Engineer: The target is an antibiotic biosynthesis monooxygenase from Pseudomonas.

Its sequence is: MTSFEEFRATSHELLKELDAATIKMMMLVSAKEVSGPFWEDAAQRHHDAVDAWHSFLNIPTDFAANSPLP

The starting nanobody, numbered sequentially along the chain, is: DVQLVESGGGLVQAGGSLRLSCAASGFTVSTRVMYWGRQAPGKGREWVSGISSRPDIAYYADSVKGRFTISRDNAKNTLYLQMNNLKPEDTALYYCARKKEPLSDKLYWGQGTQVTVSS

Analyst: All structures and binding outcomes here are predictions, with no experiment behind them.

Engineer: Would V33I/S52D hurt the binder's grip on the target?

Analyst: Yes, it is predicted to weaken binding. Binder V33 in CDR1 rests against target D51 and S55, and binder S52 in CDR2 against target A52. The variant cannot be placed reliably, so its contacts are unknown and neither edit can be singled out. The start stays the best design so far.

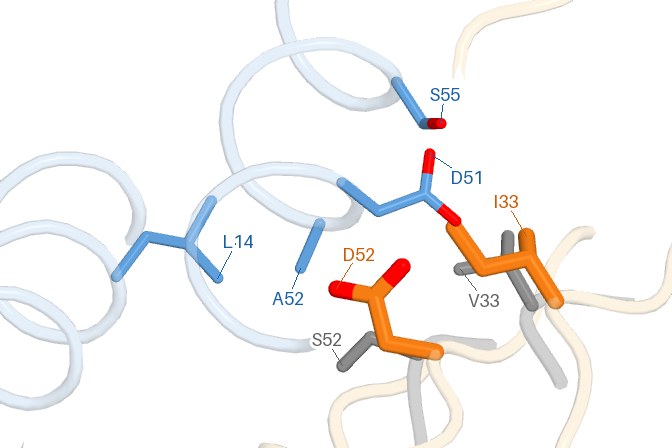
V33I/S52D, with old side chains in gray, new ones in orange, and target L14, D51, A52 and S55 in blue. Here and below, any dashes link polar atoms that lie close in one sampled model; a bond that most other predictions lack is treated as absent in the text.

Engineer: What is the net effect of Y59T/L107I?

Analyst: Essentially none is predicted. In CDR2, T59 touches target F56 as the tyrosine does. In CDR3, I107 keeps target P60 and D62, including a backbone hydrogen bond, but loses F63. Neither edit carries forward.

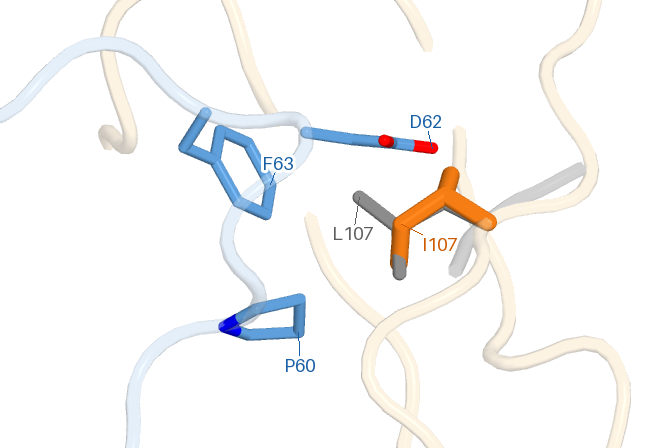
L107I beside target P60, D62 and F63.

Engineer: Does R54Q/Y59V enhance binding?

Analyst: No, it reduces predicted binding. Binder R54 in CDR2 lies against target R45 and forms a salt bridge with target D48, while binder Y59 meets target F56. Removing the charge and the ring could cost both contacts, but the variant's placement is too uncertain to tell.

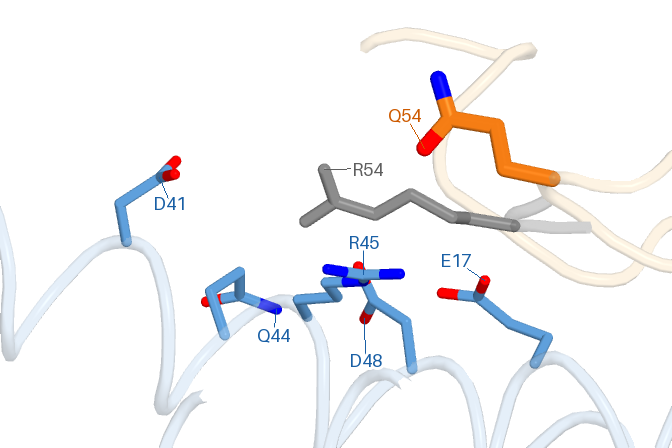
R54Q with target E17, R45 and D48.

Engineer: Would A58S make this binder worse or better?

Analyst: Neither, by prediction. This CDR2 position makes no lasting target contact as either alanine or serine, and the edit is set aside.

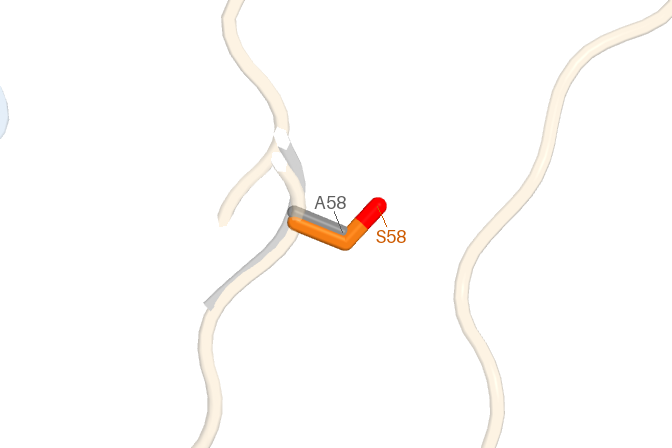
A58S, with no target residue close enough to draw.

Engineer: Does S52I hurt or help?

Analyst: It helps predicted binding. Isoleucine keeps the contact with target A52 and also reaches target L14, probably filling a hydrophobic space that serine cannot. Nearby, binder R54 gains a salt bridge with target E17, and binder P55 and I57 pick up target E13 and T10, respectively. This becomes the best design so far.

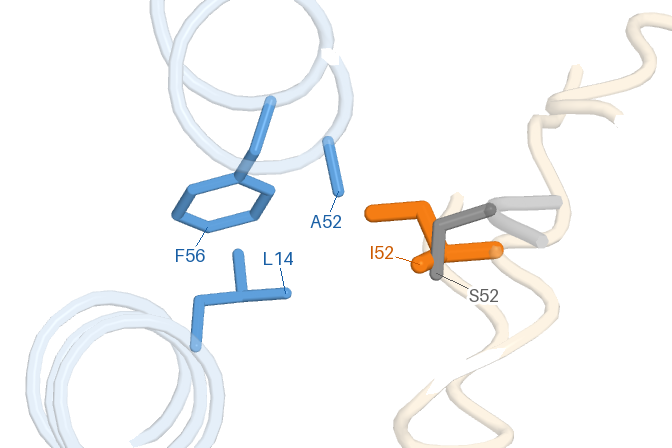
S52I among target L14, A52 and F56.

Engineer: Does binding rise when R54G/D105G is added?

Analyst: No, it is predicted to fall sharply. Binder G54 only grazes target E17, losing the salt bridge. In CDR3, G105 still makes backbone hydrogen bonds with target T61 and D62 but lacks the aspartate's packing against T61. Binder I52 gains target F56, while binder P55 and I57 lose contacts. Both lost side chains and floppier loops may contribute.

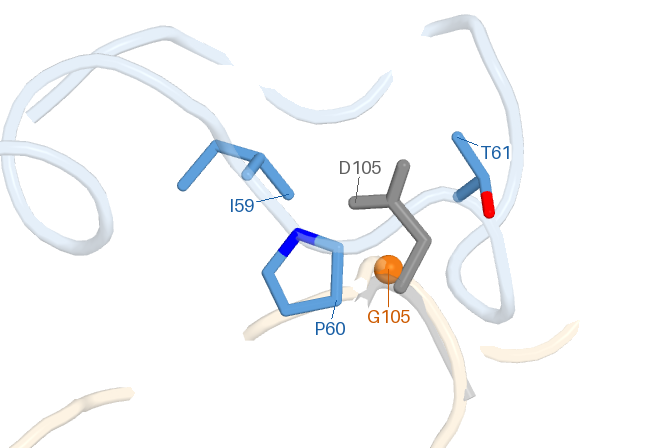
D105G beside target I59, P60 and T61.

Engineer: Would D105N/L107Y hurt the binder's grip?

Analyst: Yes, weaker binding is expected. Binder N105 touches target D62 but gives up the aspartate's hydrogen bonds to the backbone of target T61 and D62. Binder Y107 keeps target F63 and reaches N66, leaving P60 and D62. The binder also shifts, suggesting that the pair fits this target loop less well.

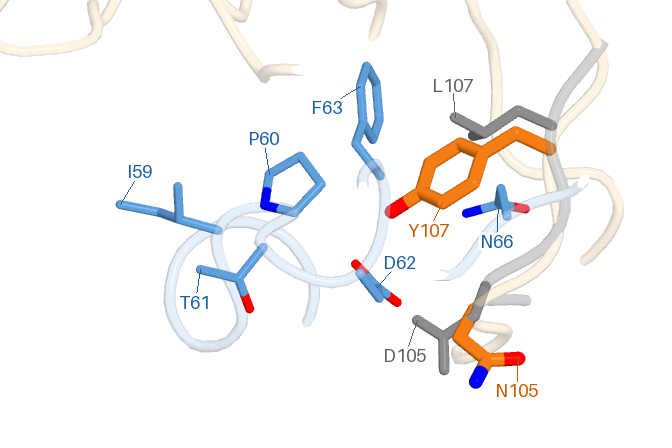
D105N/L107Y with target P60, T61, D62, F63 and N66.

Engineer: What is the net effect of V33I/S53P on the best design so far?

Analyst: A net gain in predicted binding. Binder V33 touches only target S55 in that design, whereas I33 sits against target D51 and A52. Binder position 53 in CDR2 has no consistent contact before or after. Isoleucine may fit the helix better and proline may stiffen the loop, but this step cannot separate them. Both carry forward with S52I.

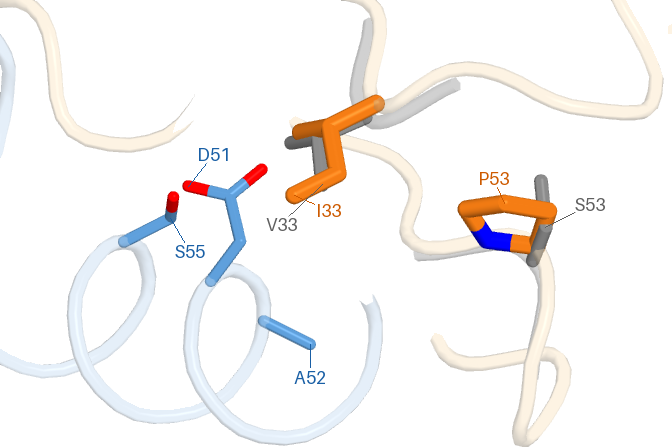
V33I/S53P with target D51, A52 and S55.

Engineer: Does K99L enhance binding?

Analyst: No, it reduces modelled binding. K99 in CDR3 forms a salt bridge with target D51 and a hydrogen bond with target S55. Leucine trades both for contact with target P60, and binder D105 loses its hydrogen bond to the target T61 backbone. The nonpolar contact apparently cannot replace those polar bonds.

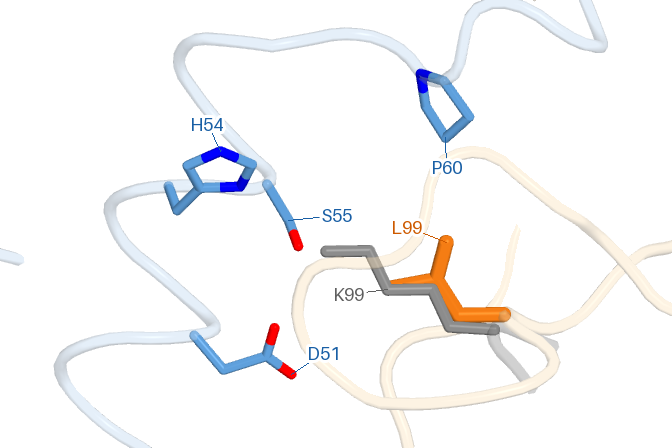
K99L among target D51, H54, S55 and P60.

Engineer: Would I33N make the binder worse or better?

Analyst: Much worse, by prediction. Asparagine forms hydrogen bonds with target D51 and S55 but loses isoleucine's packing against target D51 and A52. A polar group must shed water to enter an interface, and the new bonds probably do not repay that cost and the lost packing.

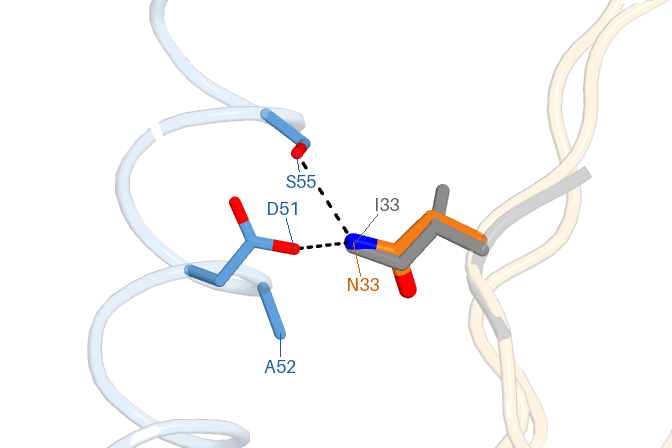
I33N beside target D51, A52 and S55.

Engineer: Does A58S/Y59W hurt or help?

Analyst: It helps predicted binding. Binder Y59 touches target F56 and hydrogen-bonds to the target S55 backbone. Tryptophan gives up that bond but spreads its larger ring over target S55, F56 and I59. Binder S58 makes no lasting contact and is neutral alone in the starting design, so tryptophan probably supplies the gain. Both edits join the best design so far.

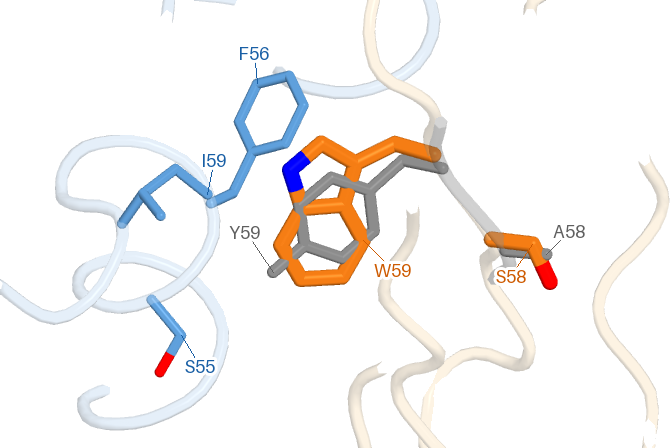
A58S/Y59W with target S55, F56 and I59.

Engineer: Does binding rise after I33V/D105L?

Analyst: No, it is predicted to fall. Binder V33 retreats from target D51 and A52 to S55. Binder L105 adds contacts with target H54 and N58 and still bonds with T61, but loses the backbone hydrogen bond with D62. Binder W59 also loses target I59. Either edit could be responsible.

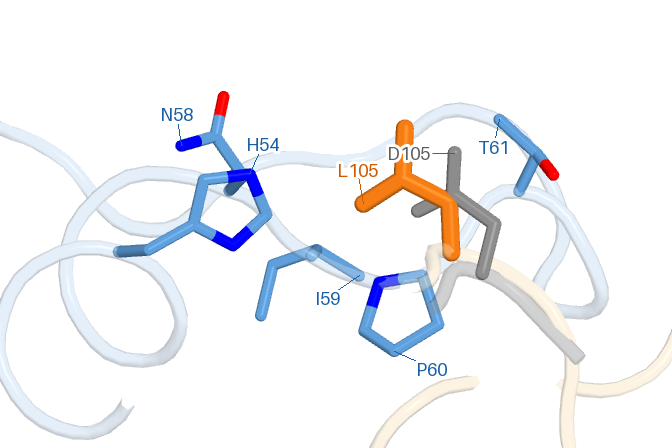
D105L with target H54, N58, P60 and T61.

Engineer: Would Y35V/D105S hurt the binder's grip?

Analyst: Yes, it is expected to weaken binding. Y35 in CDR1 lies against target P60 and F63, while valine meets only target I59. Binder S105 touches target D62 without the aspartate's hydrogen bonds. The binder shifts, and its framework R45 exchanges a backbone hydrogen bond with target A64 for contacts with F63 and P68. The smaller side chains seem to support this loop less well.

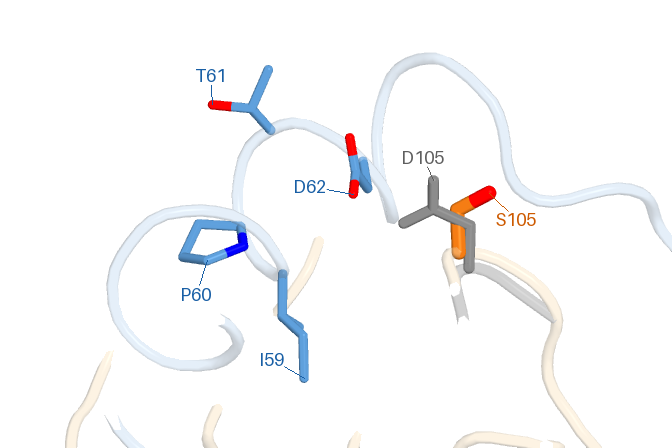
D105S beside target I59, P60, T61 and D62.

Engineer: What is the net effect of R54I/L107Y?

Analyst: A large net loss in predicted binding. Binder I54 still touches target E17 but cannot form the salt bridge. Binder Y107 keeps only target F63, losing P60 and D62, and binder D105 loses part of its hold on the same loop. With separate patches disturbed together, the loss cannot be assigned to one edit.

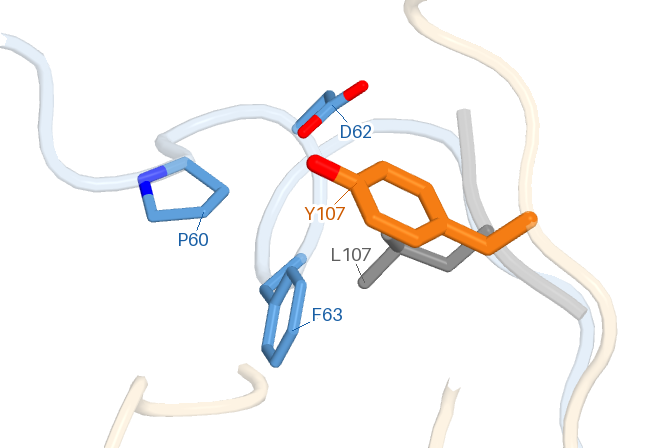
L107Y beside target P60, D62 and F63.

Engineer: Does W59N enhance binding?

Analyst: No, it greatly reduces predicted binding. Tryptophan's contacts with target S55, F56 and I59 disappear, and asparagine touches target P70 instead. Binder D105 also loses a hydrogen bond to target T61. Even threonine retains target F56 in its earlier pairing, so abandoning this patch may matter more than size alone.

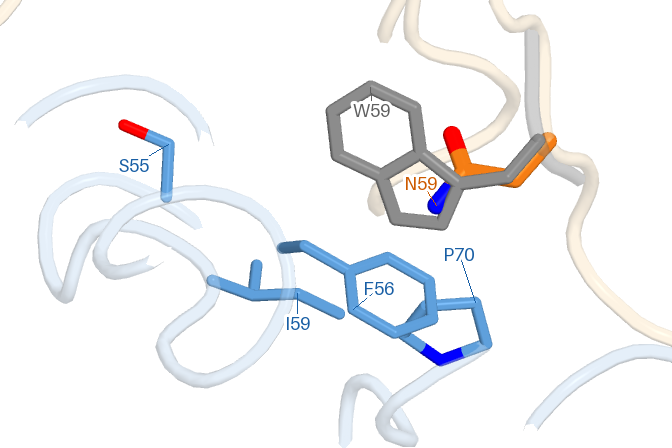
W59N with target S55, F56, I59 and P70.

Engineer: Would I57Y/W59Y make the binder worse or better?

Analyst: Far worse, as modelled. In CDR2, Y57 keeps target T10 and E13 and adds a hydrogen bond to T10, but loses isoleucine's contact with L14. Binder Y59 covers only target F56, leaving S55 and I59. Reduced hydrophobic contact at both sites is a plausible cause.

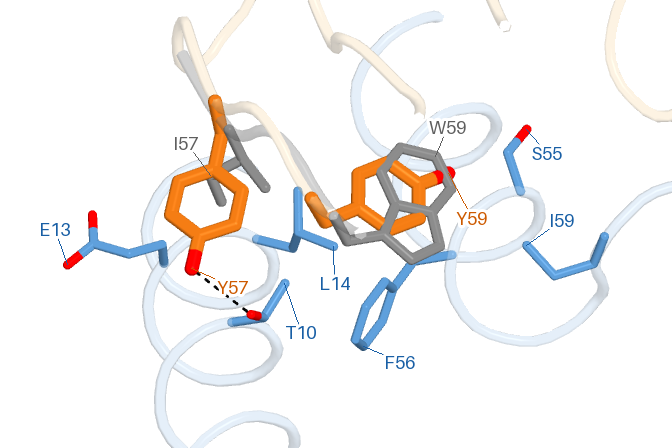
I57Y/W59Y with target T10, E13, L14, S55, F56 and I59.

Engineer: Does L107A hurt or help?

Analyst: It hurts predicted binding badly. Alanine preserves the backbone hydrogen bond to target D62 but loses leucine's packing against target P60, D62 and F63. Binder Y95 and A97 now touch target F63, while other contacts lapse, including binder R45's bond with target A64. Leucine's bulk appears to hold this loop in place.

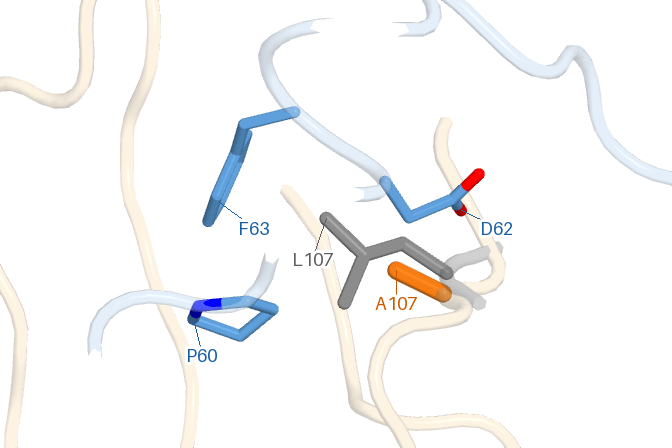
L107A beside target P60, D62 and F63.

Engineer: Does binding rise after I33H/I52L?

Analyst: No, it is predicted to fall steeply. Binder H33 touches and hydrogen-bonds to target D51 and S55 but leaves A52. Binder L52 keeps target A52 and loses L14. New hydrogen bonds appear elsewhere, though binder D105 loses one to target T61. The isoleucines' shape and nonpolar surface probably matter more than the added bonds, but their shares are unresolved.

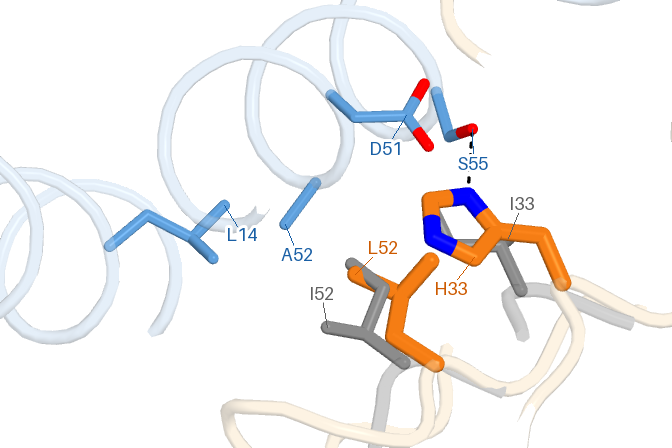
I33H/I52L among target L14, D51, A52 and S55.

Engineer: Which design is best overall?

Analyst: The one carrying V33I/S52I/S53P/A58S/Y59W. It is predicted to bind far better than the start, and its interface is modelled with confidence.

Its sequence is: DVQLVESGGGLVQAGGSLRLSCAASGFTVSTRIMYWGRQAPGKGREWVSGIIPRPDISWYADSVKGRFTISRDNAKNTLYLQMNNLKPEDTALYYCARKKEPLSDKLYWGQGTQVTVSS

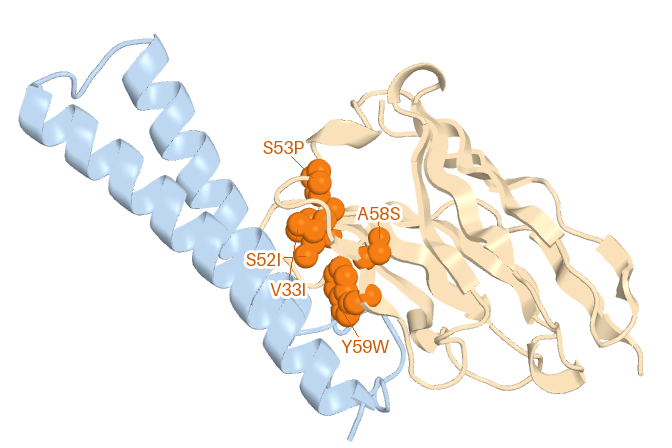
The whole final complex, with the target in pale blue, the binder in pale orange and side chains that differ from the start as orange spheres.

Engineer: What does this target want from a binder?

Analyst: Along the target's helices, the predictions favor well-fitted hydrophobic side chains: binder I33 against target D51 and A52, binder I52 spanning target L14 and A52, binder I57 over target T10, E13 and L14, and binder W59 across target S55, F56 and I59.

They also favor positive charges facing the target's acids, with binder K99 at target D51 and binder R54 at target E17. At the target loop from P60 to F63, they favor a bulky aliphatic residue at binder position 107, supported by binder Y35's ring and D105's hydrogen bonds. The evidence for binder positions 35, 54, 57 and 105 comes only from paired edits, so it is less certain.

The predictions argue against removing those charges, putting small or polar side chains where they lose the hydrophobic patches, and trading close nonpolar packing for extra hydrogen bonds.